# Side-chain choices in a nanobody against a YlxP-like protein

A glutamate on a helix of the YlxP-like protein from Bacillota sits cradled between CDR1 and CDR2 of the starting nanobody. Beside it, the target presents a strand that runs from hydrophobic residues into acidic ones.

Target sequence: MYVGVQEVTGRVIGSSSLKDKRRVIQSGLTRIKNKFNLSVAEVGHQDDRQWTTLAMAGVGSDKSIVEKELRGALRLLEETDGLMILDTDVTFV

Starting nanobody: AVQLQASGGGFVQPGGSLRLSCAASGFTVSDMSIGWFRQAPGKEREFVSVIAAWSGKTYYADSVKGRFTISRDNSKNTVYLQMNSLRAEDTATYYCAALDFFPGSGEGGYNYWGQGTQVTVSS

Predicted complex (target, then binder):
Amino acid sequence: MYVGVQEVTGRVIGSSSLKDKRRVIQSGLTRIKNKFNLSVAEVGHQDDRQWTTLAMAGVGSDKSIVEKELRGALRLLEETDGLMILDTDVTFV
Amino acid sequence: AVQLQASGGGFVQPGGSLRLSCAASGFTVSDMSIGWFRQAPGKEREFVSVIAAWSGKTYYADSVKGRFTISRDNSKNTVYLQMNSLRAEDTATYYCAALDFFPGSGEGGYNYWGQGTQVTVSS
Repeated sequence: MYVGVQEVTGRVIGSSSLKDKRRVIQSGLTRIKNKFNLSVAEVGHQDDRQWTTLAMAGVGSDKSIVEKELRGALRLLEETDGLMILDTDVTFV
Repeated sequence: AVQLQASGGGFVQPGGSLRLSCAASGFTVSDMSIGWFRQAPGKEREFVSVIAAWSGKTYYADSVKGRFTISRDNSKNTVYLQMNSLRAEDTATYYCAALDFFPGSGEGGYNYWGQGTQVTVSS
């Protein structure tokens, strides 16, 4: 059994309010939930107008499949307009 | 082996322009996000600009927005930073770095760094 956890630090560029940032973040999280078998949430900087820390976790019997899902989620986040990814961290437990 | 080589620094008067180059080897520049960072003496390294690997989207620090432009030339495997309207506060050593997004490394973030190139803006 493999459990993969990915933490992503990013910045929402061009947001004029916390509401604008949260809209961008929620759009990205919803798309990940719709496409991948991952649990996702914003876990840091929730009250910051620009900064965000996102976390996601996947479980599977095959490590490479979990890795592909985490990478696909990253690609989806990178394609989100206005979201600049600054750091990622991946851990298998 | 992944290598990055920054070049193009120099001395310039306020209001002048310089173009920095970051030549990559051991990987294709569209496979990693490439960023520019700078460090002035006695200060922490700060983010300047990035071009995203897959999307090609560009982002800038507020202090350089409208003055600096990052671009990527895949045929030369090189990323550029065009710096216009330079100010004394832009004086720093500039570094290019690559962000490896691949899960399984245990730690993400900017893992590959070039040597710095000095930019000095002085009247």

Every structure and outcome here is computed, not measured. Numbering is sequential along each chain and follows no antibody scheme. Each round changes the binder and compares the variant with the current lead, the best design so far.

## Round 1: G106A/G109I

In CDR3, Gly106 grazes the target's Asp89 and Val90, and the Gly109 backbone hydrogen-bonds to target Asp87. Does G106A/G109I make this a weaker binder?

Prediction: Yes, a weaker binder. The variant cannot be placed reliably on the target, and neither change can be singled out. The starting design remains the lead.

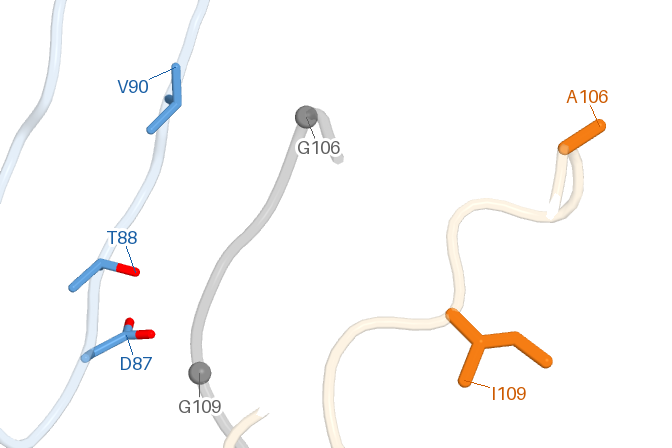
G106A/G109I overlaid on the earlier pose, with old side chains gray, new ones orange, and target Asp87, Thr88 and Val90 blue. These views use one predicted model apiece and draw its polar contacts as dashes; some don't hold up in repeat predictions, and the text doesn't count them.

## Round 2: Y110I

Tyr110 in CDR3 lightly brushes the target's Leu86. How would you describe the impact of Y110I on binding?

Prediction: Negative, most likely. No dependable pose emerges, and so faint an original contact does not explain the loss. The ring may help support the loop.

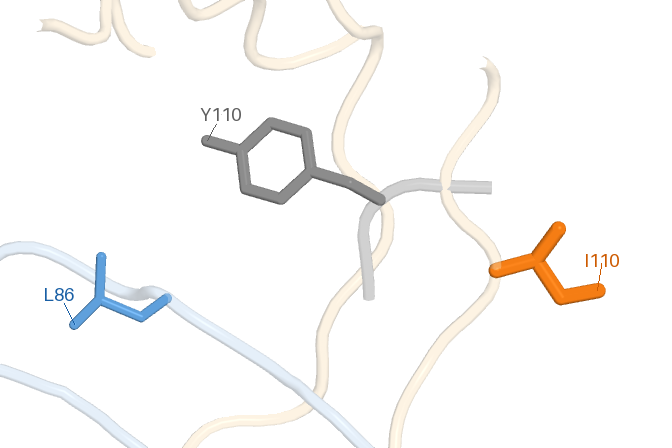
Y110I overlaid on the earlier pose, beside target Leu86.

## Round 3: W54Y/G108Y

Trp54 in CDR2 rests on the target's helical Leu74, Arg75 and Glu78, and its backbone hydrogen-bonds to that glutamate. Gly108 in CDR3 pairs backbone to backbone with target Thr88. Does W54Y/G108Y reduce the binder's hold?

Prediction: Yes, the hold is reduced. The new contacts are uncertain. A smaller ring on the helix, added bulk beside the strand, or both could be responsible.

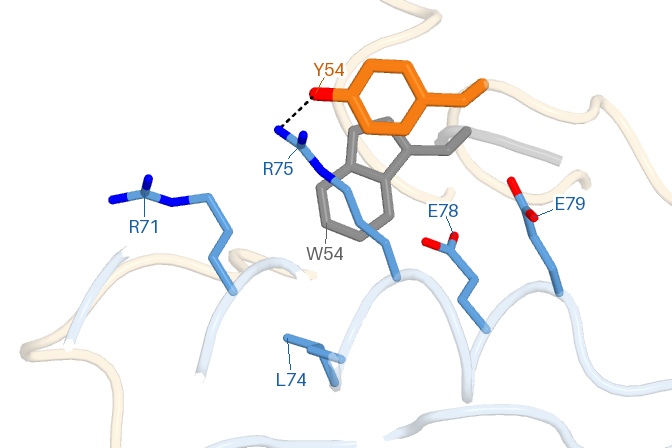
W54Y among target Arg71, Leu74, Arg75, Glu78 and Glu79.

## Round 4: A53D/E107Y

The backbone of Ala53 in CDR2 hydrogen-bonds to target Glu78, while Glu107 in CDR3 skims target Thr88 and Asp89. What is the effect of A53D/E107Y on affinity?

Prediction: Affinity decreases. The pose is unresolved. An aspartate near the target's Glu78 might be repelled, but its effect cannot be separated from the tyrosine's.

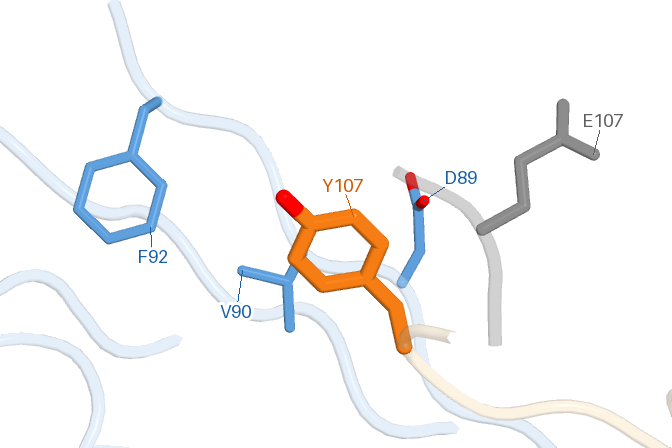
E107Y overlaid on the earlier pose, near target Asp89, Val90 and Phe92.

## Round 5: D100Q

Asp100 in CDR3 makes no lasting contact with the target. Does D100Q weaken or strengthen the association?

Prediction: It does neither appreciably. That fits a residue with little role at the interface, although the variant's placement is uncertain. The change is not kept.

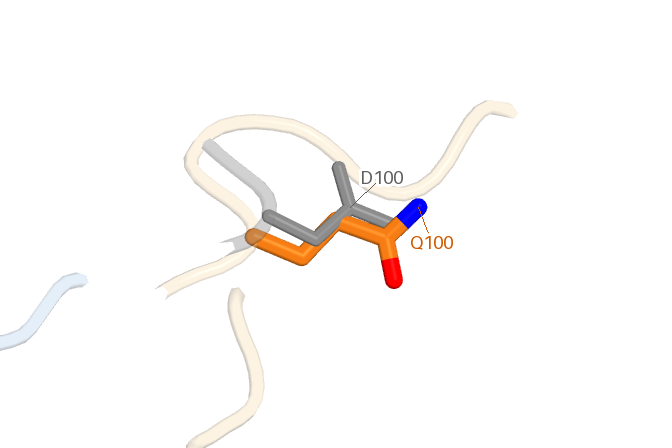
D100Q, with no target residue near enough to be drawn.

## Round 6: W54Y/Y59I

Trp54 lies against the target helix. Tyr59, also in CDR2, nestles among target Ile13, Gly82, Leu83 and Met84 and hydrogen-bonds to the Leu83 backbone. Might W54Y/Y59I make the binder weaker?

Prediction: Yes, weaker. No reliable pose is found. Isoleucine lacks tyrosine's ring and hydroxyl, a plausible cost, though the tryptophan is lost at the same time.

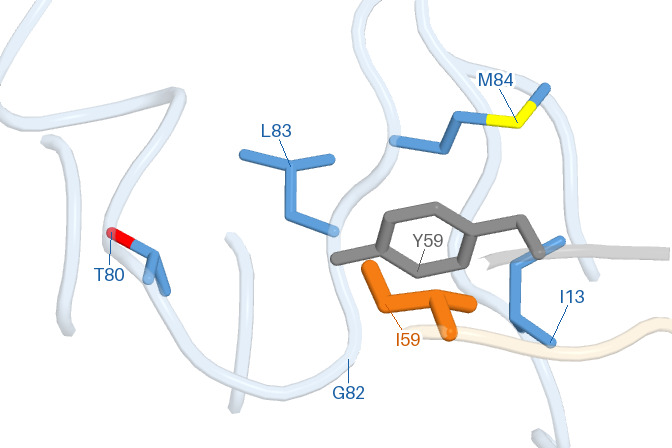
Y59I among target Ile13, Thr80, Gly82, Leu83 and Met84.

## Round 7: P103A/E107R

In CDR3, Pro103 has no consistent target contact, and Glu107 only skims target Thr88 and Asp89. What impact would you expect P103A/E107R to have on binding?

Prediction: Strongly positive, most likely, and this variant becomes the current lead. Arg107 forms a salt bridge with target Asp87, while Ala103 remains without a steady partner. The binder's Lys57 settles against target Asp81, Gly108 adds a backbone hydrogen bond to target Thr88, and Gly109 loses its bond to target Asp87.

Swapping a negative charge for a positive one probably suits this acidic stretch. Removing the proline may also let the loop adjust, so the credit belongs to the pair.

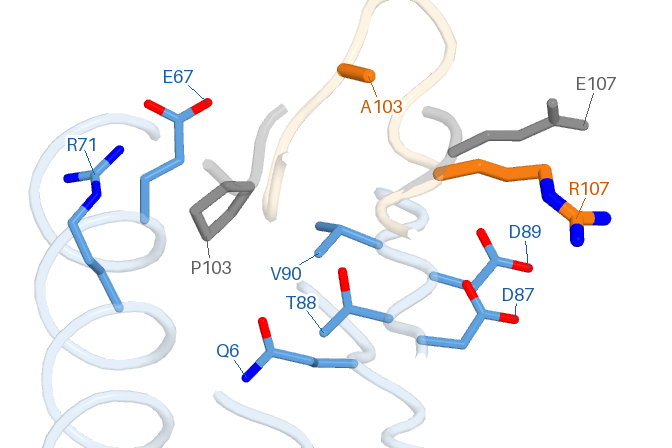
P103A/E107R with target residues including Arg71, Asp87, Thr88 and Asp89.

## Round 8: W54F/S55T

Trp54 covers target Leu74, Arg75 and Glu78. Its neighbour Ser55 hydrogen-bonds with target Glu78 and leans on Glu79. Does W54F/S55T loosen the binder's hold?

Prediction: Yes, the hold is greatly reduced. The variant has no well-defined placement. Phenylalanine offers less surface and threonine's branch could crowd the turn, but either explanation is conjecture.

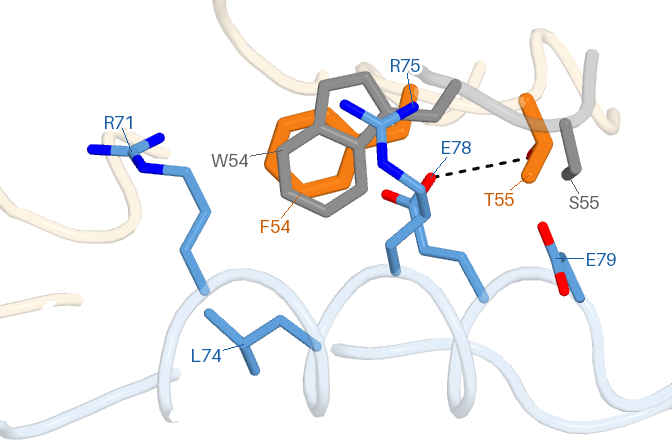
W54F/S55T beside target Arg71, Leu74, Arg75, Glu78 and Glu79.

## Round 9: S105R/G108E

Ser105 in CDR3 just reaches target Val90, and the Gly108 backbone hydrogen-bonds with target Thr88. How does S105R/G108E affect affinity?

Prediction: Affinity decreases sharply. The new contacts cannot be trusted, but glutamate would bring negative charge toward the target's Asp87 and Asp89. The arginine's share is unknown.

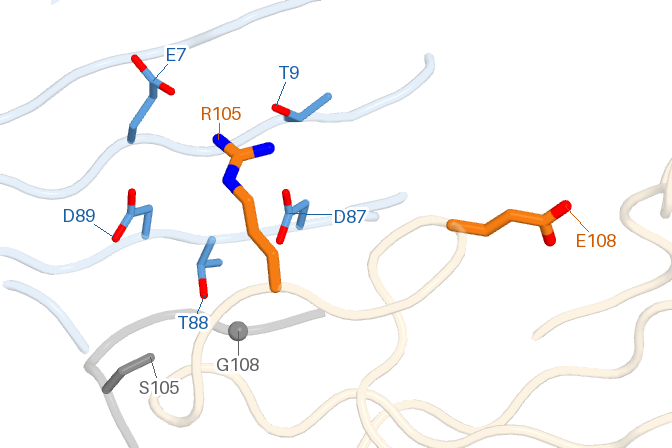
S105R/G108E overlaid on the earlier pose, near target Glu7, Thr9, Asp87, Thr88 and Asp89.

## Round 10: G108R

Gly108 meets the target's Thr88 through backbone hydrogen bonds. Does G108R alone weaken or strengthen the association?

Prediction: It weakens it. Yet Arg108 forms salt bridges with target Glu7, Asp87 and Asp89, and the binder's Phe102, Ser105 and Gly109 gain contacts. The bonds from position 108 to target Thr88 disappear, suggesting that the close backbone fit glycine allows is worth more than the added charge pairs.

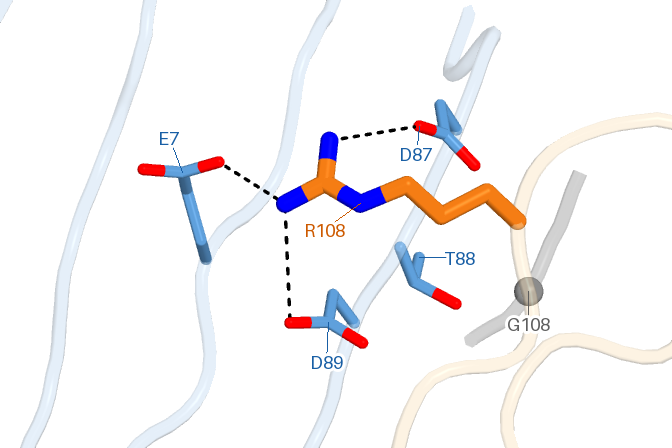
G108R with target Glu7, Asp87, Thr88 and Asp89.

## Round 11: L99Y

Leu99 in CDR3 sits against Ile85 on the target strand. Would you say L99Y makes this a weaker binder?

Prediction: Yes, a far weaker binder. No trustworthy pose results. A longer, rigid ring with a polar tip may not fit the hydrophobic space that leucine occupies.

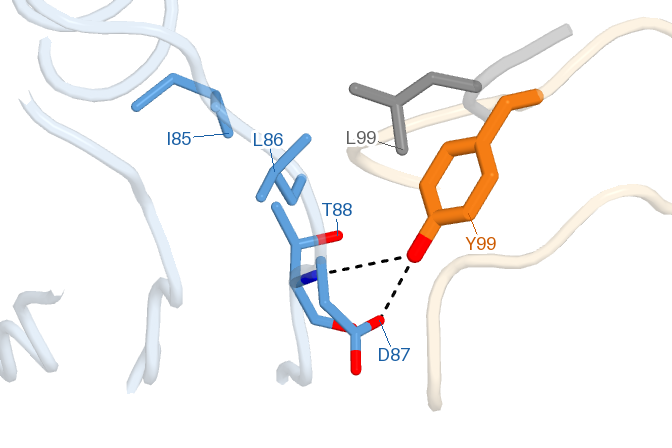
L99Y beside target Ile85, Leu86, Asp87 and Thr88.

## Round 12: W54Y/G108R

Trp54 contacts target Leu74, Arg75 and Glu78, and Gly108 bonds to target Thr88. How would you describe the impact of W54Y/G108R?

Prediction: Strongly negative, most likely. The binding geometry is unclear. Because G108R alone costs less against the same lead, W54Y appears to add its own penalty, perhaps by covering less of the helix.

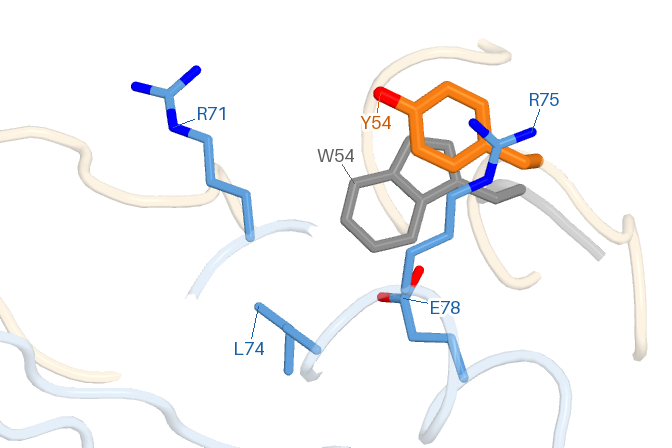
W54Y with target Arg71, Leu74, Arg75 and Glu78.

## Round 13: F101L

Phe101 in CDR3 lies between helix and strand, touching target Leu74, Ile85 and Thr88. Does F101L reduce how well the binder holds on?

Prediction: No, the hold becomes firmer, and F101L joins the current lead. Leu101 still touches target Leu74 and Ile85, reaches Glu78, and hydrogen-bonds through its backbone to Thr88. The binder's Phe102 picks up target Gln6 and Leu70, while Gly108 gives up a bond to target Thr88 but keeps its backbone pairing. The smaller hydrophobic side chain may let the loop seat more snugly.

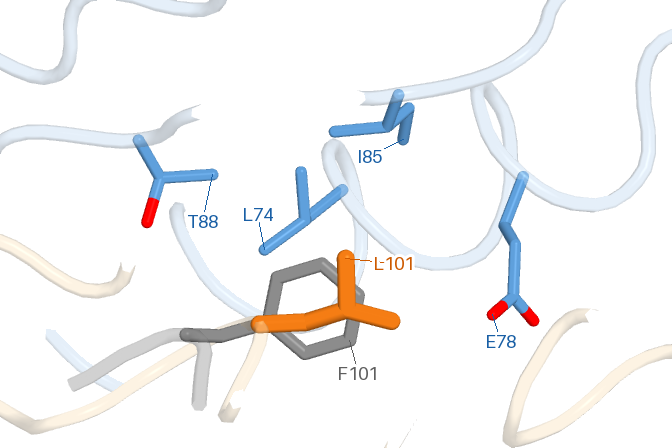
F101L among target Leu74, Glu78, Ile85 and Thr88.

## Round 14: K57Y/Y59E

Lys57 in CDR2 touches target Glu79 and forms a salt bridge with Asp81. Tyr59 covers the patch around target Ile13 and Met84. What does K57Y/Y59E do to affinity?

Prediction: Affinity decreases greatly. The pose is unreliable. The pair removes a complementary charge and puts an acid by a hydrophobic patch, and either could be costly.

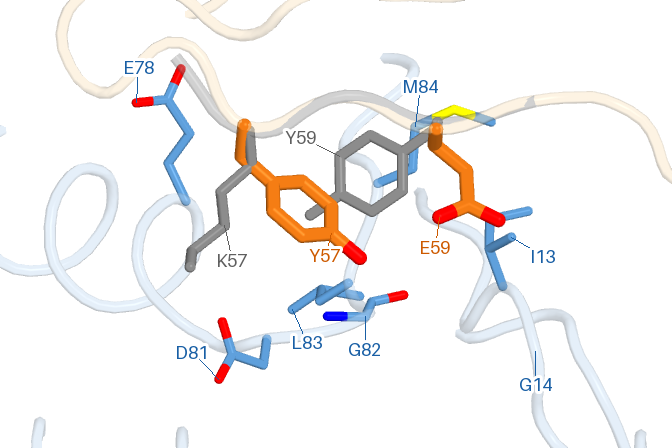
K57Y/Y59E overlaid on the earlier pose, with target residues including Ile13, Asp81, Leu83 and Met84.

## Round 15: A52Y/G108K

Ala52 in CDR2 tucks against target Glu78, and Gly108 pairs with the backbone of target Thr88. Does A52Y/G108K weaken or strengthen the association?

Prediction: It weakens it severely. No clear placement emerges. Both changes put large side chains where small residues approach the target closely, so crowding is a reasonable guess.

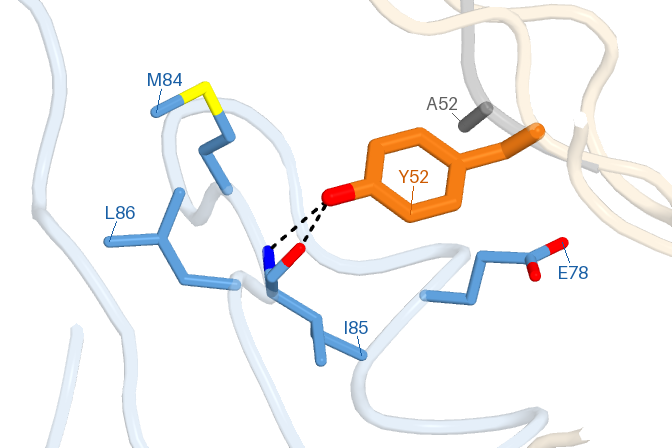
A52Y near target Glu78, Met84, Ile85 and Leu86.

## Round 16: S55R/G109I

Ser55 hydrogen-bonds with target Glu78 and touches Glu79. In the current lead, the Gly109 backbone again bonds to target Asp87. Does S55R/G109I make the binder weaker?

Prediction: Not weaker; stronger, in fact, and both changes are carried forward. Arg55 only grazes target Glu79, and Ile109 brushes target Leu86 and Asp87. The binder's Leu99 and Ser105 gain contacts with target Asp87, and Gly104 with target Thr88. Meanwhile, Ala53 and Trp54 lose their backbone bonds to target Glu78, and Trp54 leaves target Leu74.

The new side chains' faint contacts do not explain the gain, which may reflect a resettled CDR3 or attraction to the helix's acids. G109I also appears in the losing pair of round 1, so it cannot be assumed helpful alone.

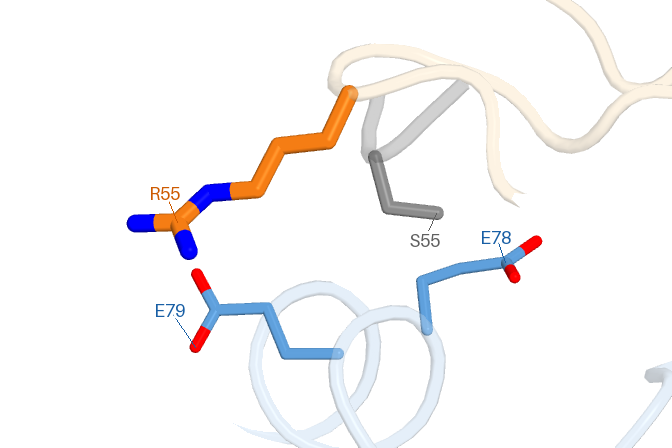
S55R beside target Glu78 and Glu79.

## Round 17: V50A

Val50 in CDR2 presses against the target's Met84. How would you rate the impact of V50A on binding?

Prediction: Strongly negative, most likely, so the current lead stands. Ala50 scarcely reaches target Met84, and the binder's Lys57 loses touch with target Glu79. Trimming the valine probably leaves a gap in the hydrophobic contact.

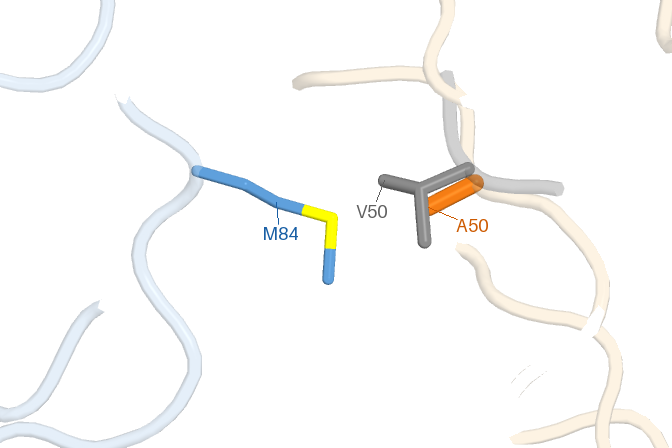
V50A beside target Met84.

## What this target wants from a binder

The best design comes from round 16 and carries S55R/F101L/P103A/E107R/G109I. It is predicted to bind far better than the start, and its interface is modelled with confidence.

Final sequence: AVQLQASGGGFVQPGGSLRLSCAASGFTVSDMSIGWFRQAPGKEREFVSVIAAWRGKTYYADSVKGRFTISRDNSKNTVYLQMNSLRAEDTATYYCAALDLFAGSGRGIYNYWGQGTQVTVSS

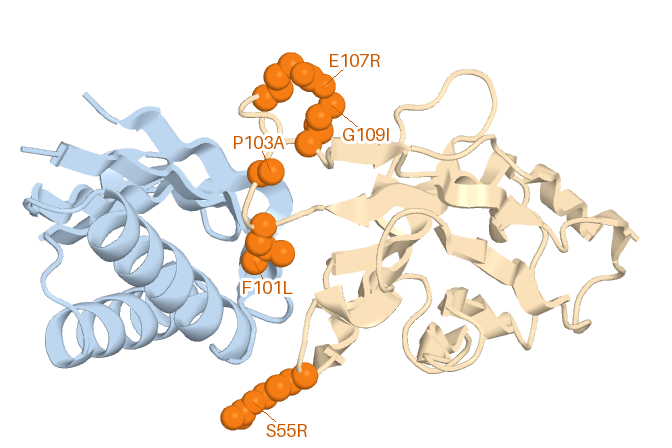
The final complex, with the target pale blue, the binder pale orange, and side chains that differ from the start as orange spheres.

The predictions favor hydrophobic cover for the target's Met84, supplied by binder Phe47, Val50 and Tyr59, with the tyrosine also bonding to the target's Leu83 backbone. Against target Ile85, they prefer leucine at binder positions 99 and 101 to the aromatic residues tried. On the helix side, the best design keeps Trp54 against target Arg75 and Phe102 against target Arg71 and Leu74, while Lys57 pairs with Asp81 in the adjoining target loop.

Along the target's Asp87 and Thr88, the favored CDR3 works largely through backbone hydrogen bonds and keeps glycine at 108. Ala103 with Arg107, and Arg55 with Ile109, are supported only as pairs. In the final model even Arg107 meets target Asp87 through its backbone, so loop shape may matter as much as charge.

The predictions argue against shrinking Val50, placing tyrosine at 99, or trading Gly108 for arginine despite the salt bridges on offer. Less directly, the paired changes caution against smaller rings at binder position 54, bulk at 52, losing Tyr59, and new acids facing this already acidic site.